# Editing a minibinder against a Streptomyces heme-binding protein

The target is a heme-binding protein from Streptomyces.

Target sequence: MPELTLEHAHRIVARGRSAAQDSGMNAVFAILDQGANLVTFSRMDNAWLASNELAIAKARTSVMFRAPTETLNAPLTVGEPLPHFDHVHTGGLLLLGGGVPLFDNDGKLIGGLGVSGGTPDQDAALARAATA

Starting binder sequence: MSKWEEAREEALEVFEFIARYSNDPDVRREFRRKYEEAKRARNREEFIDFIYNSGSFAHVGNVFKKGLIKSKEHKKELARKFMAFILAFADLMS

Computed backbone of the complex, before any changes:
């Protein structure tokens, strides 16, 4: 399947919502295609308003770098301040956990998922569960 | 220097650092190969295609997550280099 379909995106979100319910979280899920265009947006009841934009930004970031946003965030784990990072957030990039790229069976990028609703680690865990 | 050449220079800094200081000889070899491949890119398209096809951002992130550099000072320096690469690549793609 060389393209992300809406059906595929809905299955990913359904898995993510189930995992969020099981862990007592209220999350937002955004799925973008390989061009970073919005395919679906799903906000669980009681999810924070800020989670809407964060989920989209995480998805976009994972598409741009073809990498989970938690792996891009890895430098913060060494306690080093990230110089000029606040200048990168323009254009909608976000290096916090919860974004994952979506690939087809041939390894071709087909989109990205972004999840926001808890801590970055919790968001990353939901993203992994949704795409497992 | 063009945006893609700037991003390539930042990538080369990251790859060479890992190739020199990782504790794992397979990781050192892998990043030496990434260095040579990125250095050979002749234009924007070749550079971007290499970065994407090699999974470079994910692989560098995994160096941190898997503890493949042990020295605290080396981890700090790699963190600075990786963030410079991330920012240059984001600028290239904007």
């Amino acid at each position: 399947m060389p393209e992300l379909t809406l059906e595929h995106a809905h299955r990913i979100v359904a898995r993510g919502r189930s995992a969020a319910q099981d862990s007592g979280m209220n999350a937002v899920f955004a799925i973008l295609d390989q061009g970073a265009n919005l395919v679906t947006f799903s906000r669980m009841d009681n999810a924070w308003l800020a989670s809407n934009e964060l989920a989209i930004a995480k998805a976009r970031t994972s598409v741009m770098f073809r990498a989970p946003t938690e792996t891009l965030n890895a430098p913060l784990t060494v306690g080093e301040p990230l110089p000029h990072f606040d200048h990168v957030h323009t254009g909608g990039l976000l290096l916090l956990g919860g974004g994952v790229p979506l690939f087809d069976n041939d390894g071709k990028l087909i989109g990205g998922l972004g999840v926001s609703g808890g801590t970055p680690d919790q968001d990353a865990a939901l993203a992994r569960a949704a795409t497992a | 220097m063009s945006k893609w050449e700037e991003a390539r220079e930042e990538a080369l800094e990251v790859f060479e650092f890992i190739a020199r200081y990782s504790n794992d000889p397979d990781v050192r070899r892998e990043f030496r190969r990434k260095y040579e491949e990125a250095k050979r890119a002749r234009n924007r398209e070749e550079f971007i295609d290499f970065i994407y096809n090699s999974g470079s951002f994910a692989h560098v992130g995994n160096v941190f997550k898997k503890g493949l550099i042990k020295s605290k000072e080396h981890k700090k320096e790699l963190a600075r280099k990786f963030m410079a690469f991330i920012l240059a690549f984001a600028d290239l793609m904007s």

All structures and outcomes here come from comparing computed predictions, not from measurements.

## Trial 1

Q: If you try N62H in helix 4 of the binder, what do you anticipate for binding?

A: Essentially no predicted change. Asparagine and histidine both only graze target T71, so the ring adds little. The starting design remains the parent sequence, on which the next edit is made.

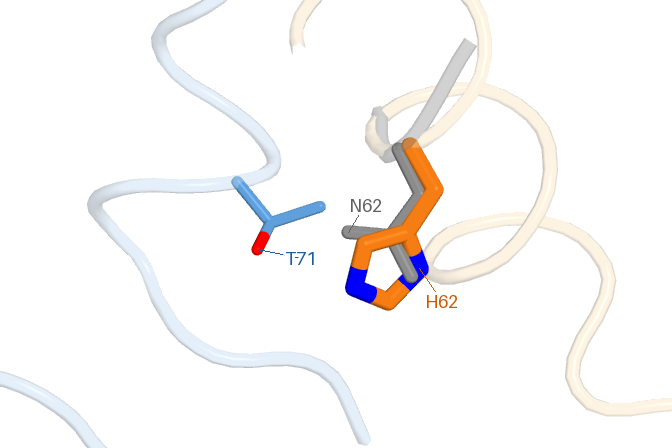
N62H beside target T71, with the old side chain gray, the new one orange and target residues blue. The close-ups each come from a single predicted structure, whose polar contacts are dashed; some don't hold up in repeat predictions, and the text doesn't count them.

## Trial 2

Q: If R80K and F89N go into binder helix 5, is the complex more or less stable?

A: Far less stable, by prediction, and both are dropped. Binder R80 starts with a salt bridge to target E80, and binder F89 lies against target F65. Losing the aromatic ring could be costly, but the variant cannot be placed reliably on the target, and neither edit is tested alone.

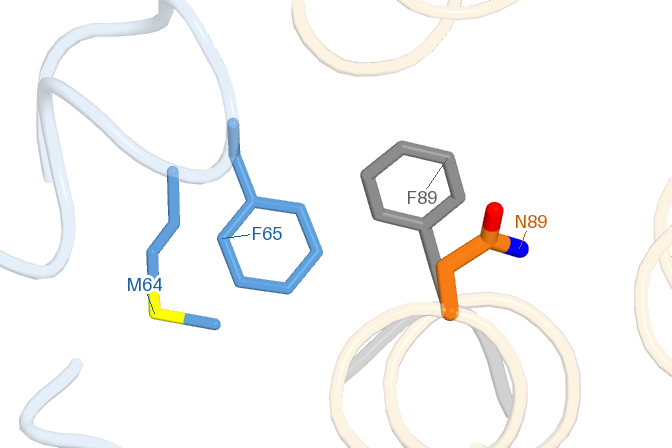
F89N with target M64 and F65.

## Trial 3

Q: Are K76P and A90R, in helix 5, likely to compromise the binder's hold?

A: Unlikely; the predicted hold stays about the same. Proline, like the lysine before it, only brushes target V78. Arginine reaches target M64 and L93, which alanine scarcely meets, but the pair brings no net benefit and is not kept.

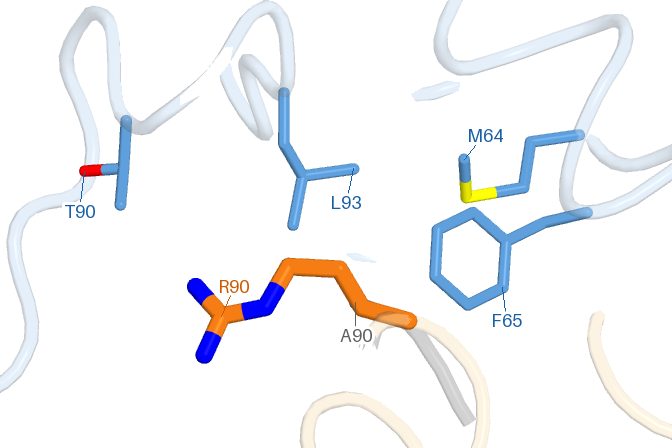
A90R among target M64, F65, T90 and L93.

## Trial 4

Q: What do you anticipate from K76F and I86V in binder helix 5?

A: Essentially no change in modelled binding. The phenylalanine settles against target V78, G79 and E80, while valine keeps isoleucine's contact with target F65 and adds F85. Extra contact need not mean a better design, and the parent sequence stands.

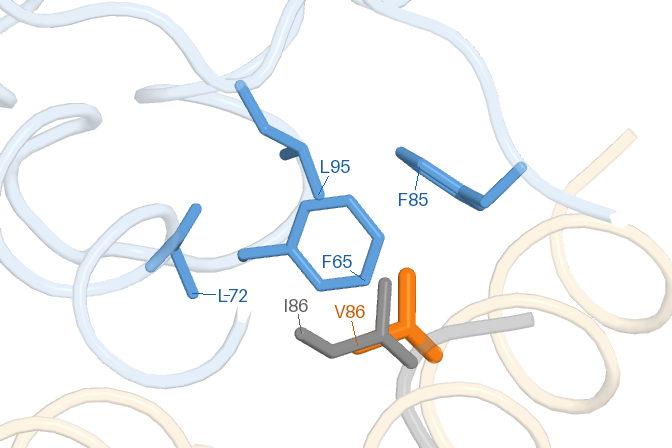
I86V with target F65, L72, F85 and L95.

## Trial 5

Q: With M83K in binder helix 5, is the complex more or less stable?

A: More stable, as computed, and M83K enters the parent sequence. Methionine touches target P75, L82, F85 and L95; lysine retains only L82 and F85. The contacts alone do not explain the gain, though the site may suit a flexible chain with a polar tip.

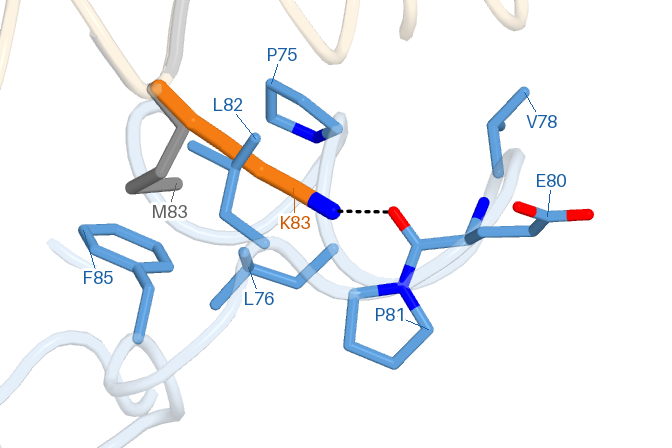
M83K near target P75, E80, L82 and F85.

## Trial 6

Q: Is F31Y, in helix 2, likely to loosen the binder's hold?

A: Unlikely; the expected hold is much the same. Neither ring makes lasting contact with the target. The salt bridge from binder K65 to target E70 disappears at no evident cost. The edit is left out.

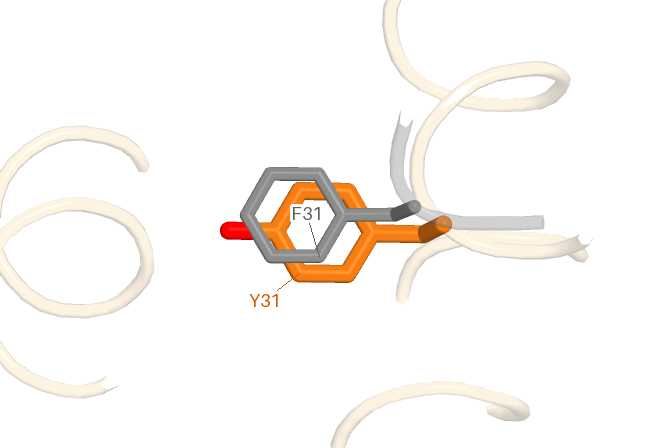
F31Y, with no target residue close enough to draw.

## Trial 7

Q: If you try A79R in binder helix 5, what happens to binding?

A: A predicted decline, so alanine stays. Its methyl group rests on target P75, whereas arginine meets target L76 and forms a salt bridge with E80. Binder K65 also loses its bridge to target E70. The new charge pair apparently cannot replace a small residue's close fit against the proline.

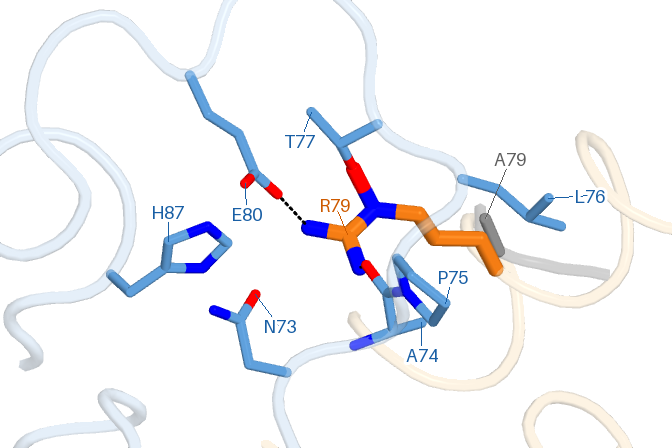
A79R near target P75, L76 and E80.

## Trial 8

Q: Does H59K, in binder helix 4, make the complex more or less stable?

A: About equally stable in the prediction. Neither histidine nor lysine steadily engages the target, so the added charge presumably has no partner there. The parent sequence is unchanged.

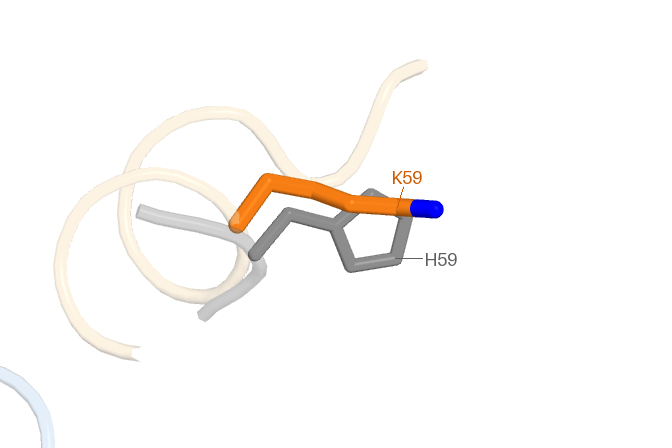
H59K, with no target residue near enough to show.

## Trial 9

Q: Would I86M and L87R, in helix 5, compromise the binder's grip?

A: Probably not; the modelled grip is about the same. Methionine keeps target F65 and trades F85 for L72 and L95, while arginine gives up leucine's contacts with target F85 and H89. Gains and losses may cancel, and neither edit is kept.

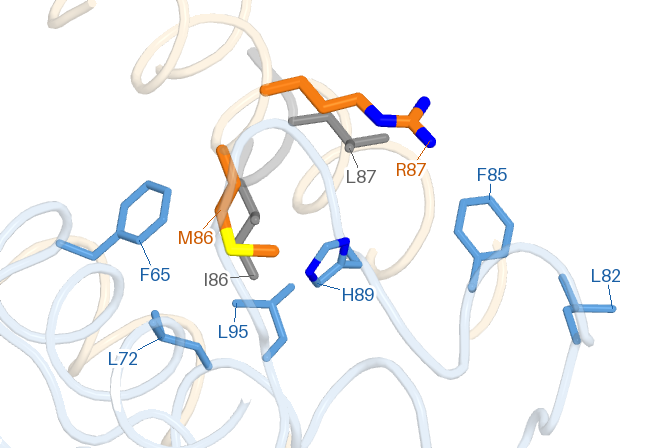
I86M and L87R with target F65, L72, F85, H89 and L95.

## Trial 10

Q: What do you anticipate from pairing F31Y in binder helix 2 with K83Q in helix 5?

A: An improvement in predicted binding, and both join the parent sequence. Binder Y31 still has no steady target contact, and F31Y alone is neutral in trial 6, which points to K83Q. Glutamine keeps lysine's contacts with target L82 and F85, adds P75 and P81, and hydrogen-bonds to the backbone of E80 and L82. Its amide seems well matched to the exposed backbone of this target loop.

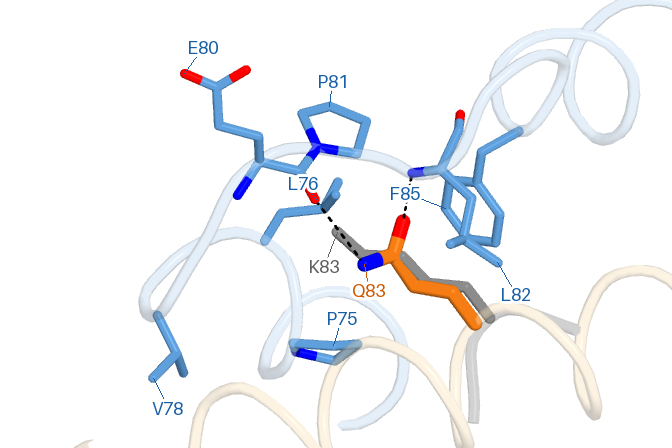
K83Q with target P75, E80, P81, L82 and F85.

## Trial 11

Q: With Y52L in binder helix 3 and F89Y in helix 5, is the complex more or less stable?

A: About equally stable, as modelled, so neither is retained. Leucine loses tyrosine's hydrogen bond to the target M64 backbone but lies against target F65 and R66. Binder N53 gains a hydrogen bond to target R66, perhaps compensating. At binder position 89, either ring meets target F65.

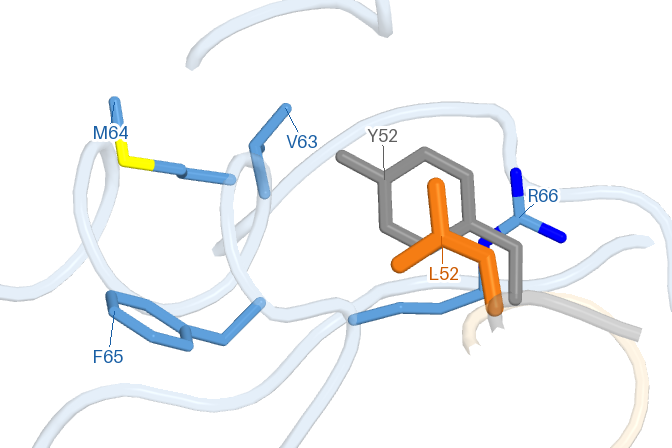
Y52L beside target V63, M64, F65 and R66.

## Trial 12

Q: Is L87I, in helix 5, likely to compromise the binder's hold?

A: Yes, the predicted hold weakens, and leucine stays. It reaches target F85, while isoleucine, which branches nearer the backbone, finds no steady contact. Binder Q83 also loses its contact with target P75 and its hydrogen bond to E80, suggesting that a small change of shape can unsettle the neighbouring turn.

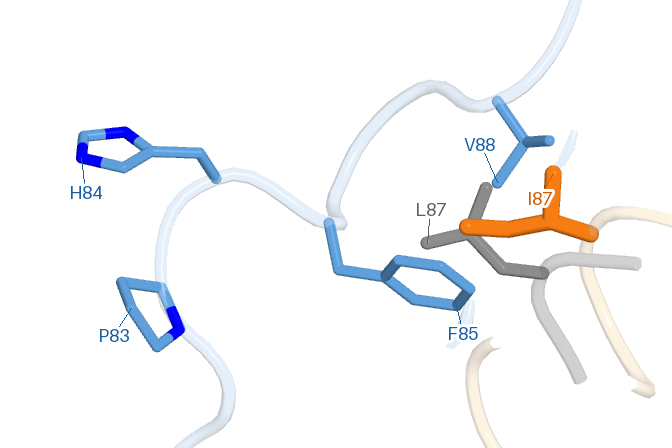
L87I near target P83, H84, F85 and V88.

## Trial 13

Q: If you try R80I and Q83W in binder helix 5, what do you expect?

A: A large decline in computed binding; both are discarded. Isoleucine loses arginine's contact with target L82. Tryptophan lies against target P75, L82 and P83 but makes none of glutamine's backbone hydrogen bonds. Bulk may be a poor substitute for those bonds, though either edit could contribute.

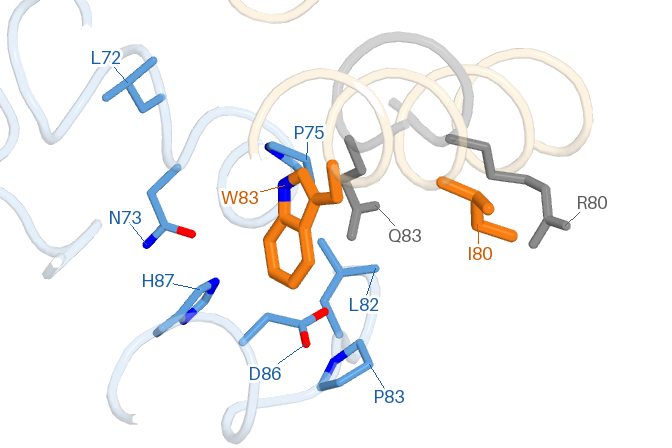
Q83W and R80I near target P75, L82 and P83.

## Trial 14

Q: If R80M and A90Q go into binder helix 5, is the complex more or less stable?

A: Far less stable, by prediction, and the parent sequence stands. Methionine preserves arginine's contact with target L82. Glutamine outreaches alanine, pressing on target M64 and L93 and hydrogen-bonding to target H89 and the T90 backbone. However, binder F64 loses target P75, and binder Q83 its bond to target E80. Those losses or the missing charge may matter, but the contacts do not clearly explain so large a fall.

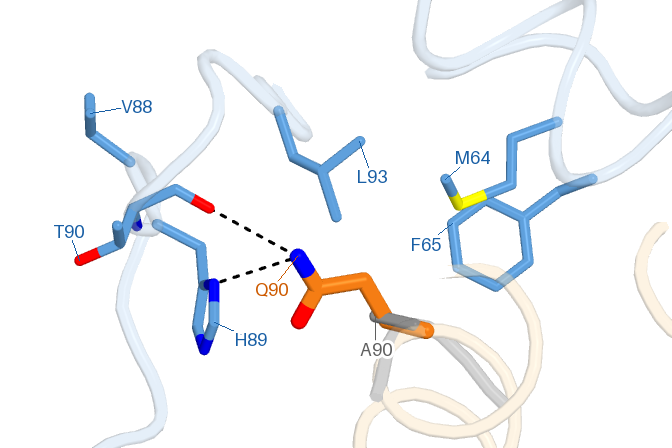
A90Q with target M64, H89, T90 and L93.

## Trial 15

Q: Would G61D in helix 4 and Q83V in helix 5 weaken the binder's hold?

A: Yes, the modelled hold weakens greatly, and both are rejected. Where glycine scarcely reaches, aspartate contacts target T71 and A74 and hydrogen-bonds to the latter's backbone. Valine keeps target P75, L82 and F85, but its side chain cannot hydrogen-bond as glutamine's does. Binder A58, F64 and K65 also lose contacts, so the damage may involve both helices.

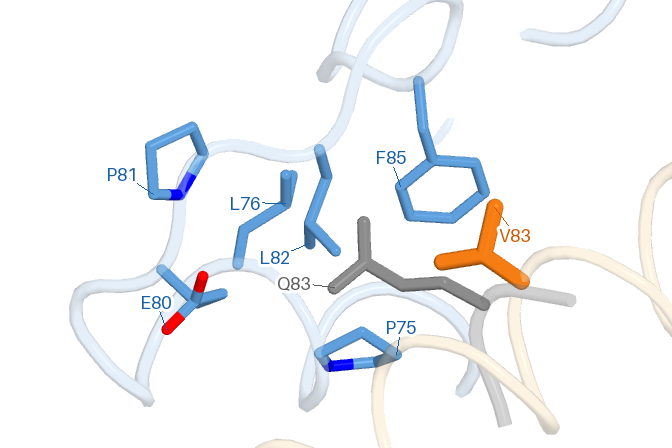
Q83V with target P75, E80, L82 and F85.

## Trial 16

Q: What do you anticipate from F82Y and Q83K in binder helix 5?

A: A predicted decline in binding, so neither is kept. Tyrosine retains target P75, adds L72 and L76, and hydrogen-bonds to the L72 backbone. Lysine keeps only target F85 from glutamine's network. Given trial 10, losing glutamine is the likelier cause, though the tyrosine's own effect is unknown.

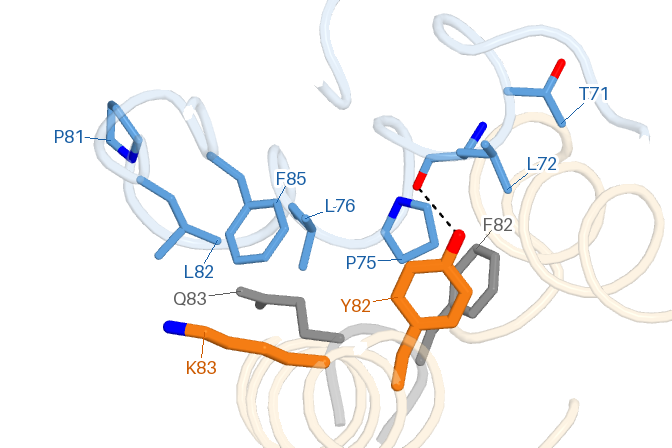
Q83K and F82Y among target L72, P75, L76, L82 and F85.

## Trial 17

Q: With K76F and Q83M in binder helix 5, is the complex more or less stable?

A: Far less stable, as computed, and both are dropped. Phenylalanine meets target E80, whereas lysine only skims target V78. Methionine touches target F85 and L95 but forfeits glutamine's backbone bonds. That loss is the natural suspect, since trials 5 and 10 place methionine below lysine and lysine below glutamine.

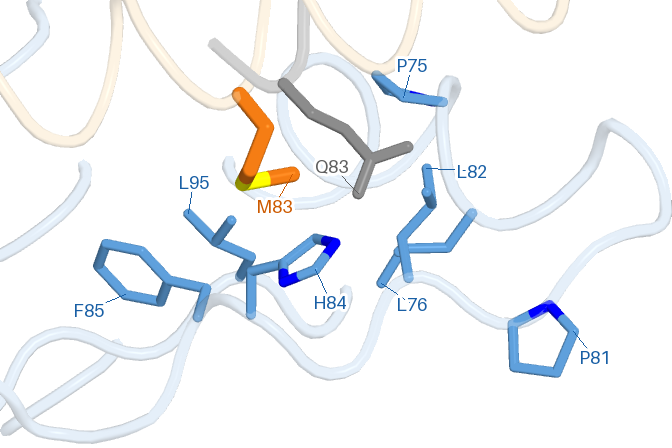
Q83M near target P75, L82, F85 and L95.

## Trial 18

Q: Are G55S, in a binder loop, and F64I, in helix 4, likely to compromise the hold?

A: Unlikely; the hold is predicted to tighten, and both enter the parent sequence. Neither glycine nor serine steadily touches the target, and isoleucine covers target A74, P75 and V78 just as phenylalanine does. Elsewhere, binder K65 gains target T71 and A74, and binder I86 gains target L72. The smaller side chain may let the helices sit closer, or serine may stiffen the loop; the trial cannot separate them.

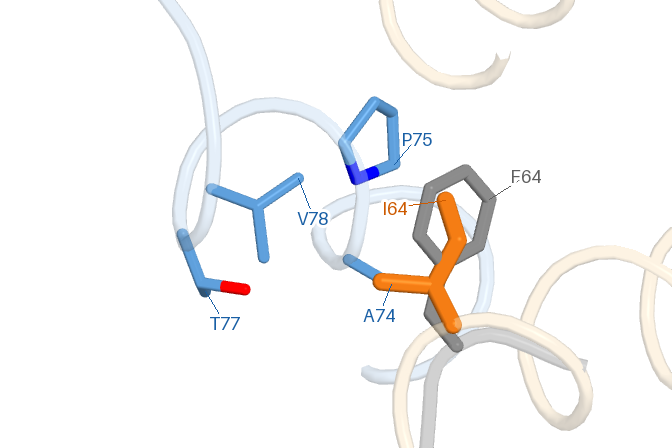
F64I against target A74, P75, T77 and V78.

## Trial 19

Q: If you try A58H in binder helix 4 and F89M in helix 5, what do you anticipate?

A: A large decline in predicted binding, and neither is kept. Histidine exchanges alanine's contact with target A67 for P68 and T71, hydrogen-bonding to the latter. Methionine hardly reaches target F65, on which phenylalanine rests. The lost aromatic contact echoes trial 2, but extra bulk at binder position 58 could also be responsible.

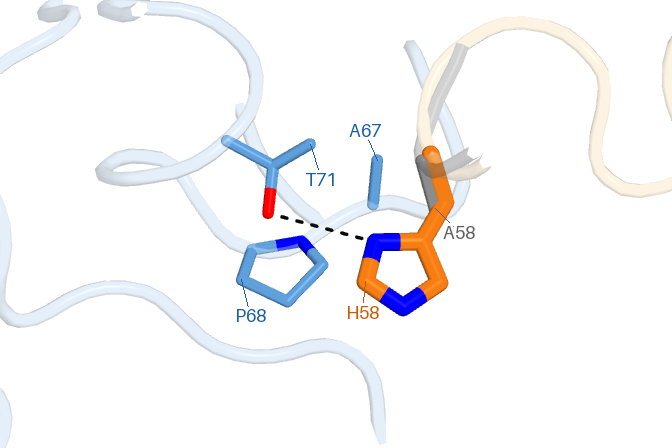
A58H beside target A67, P68 and T71.

## What this target wants from a binder

The best design carries F31Y, G55S, F64I and M83Q. It is predicted to bind far better than the start, with a confidently modelled interface.

Final binder sequence: MSKWEEAREEALEVFEFIARYSNDPDVRREYRRKYEEAKRARNREEFIDFIYNSSSFAHVGNVIKKGLIKSKEHKKELARKFQAFILAFADLMS

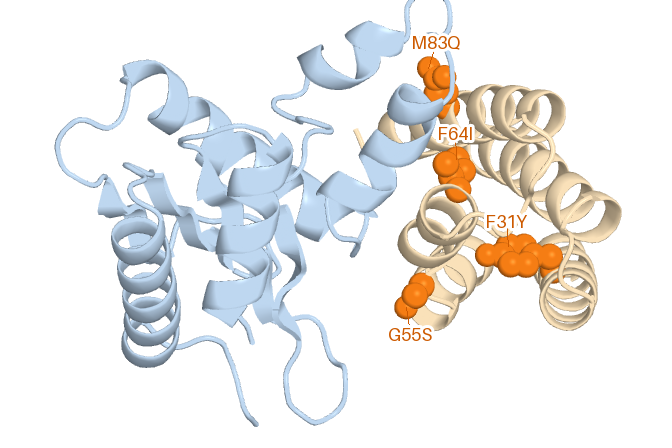
The final complex, with the target pale blue, the binder pale orange and side chains that differ from the start as orange spheres.

The predictions favor a largely hydrophobic face on binder helices 4 and 5, with glutamine at position 83 bonding to the backbone of target E80 and L82. Lysine serves less well there, and the designs replacing glutamine with methionine, valine or tryptophan, each alongside another edit, fare far worse.

Around that glutamine, they favor a small binder A79 against target P75, leucine over isoleucine at binder 87 against target F85, and an aliphatic residue at binder 86 near target F65. An aromatic ring at binder 89 also appears to suit target F65. Binder I64, introduced together with S55, covers target A74, P75 and V78.

Binder F57, F82 and M93 supply further nonpolar contact, while Y52 and K65 add polar links that seem more dispensable. Binder R80 and A58 are prudent to keep, since every pair of edits replacing either does far worse. Binder positions 31, 59 and 62 offer little with the substitutions tried.

Above all, the predictions argue against adding bulk, salt bridges or hydrogen bonds at the expense of the close fit around target F65, P75 and F85, or of the glutamine's bonds to the target loop.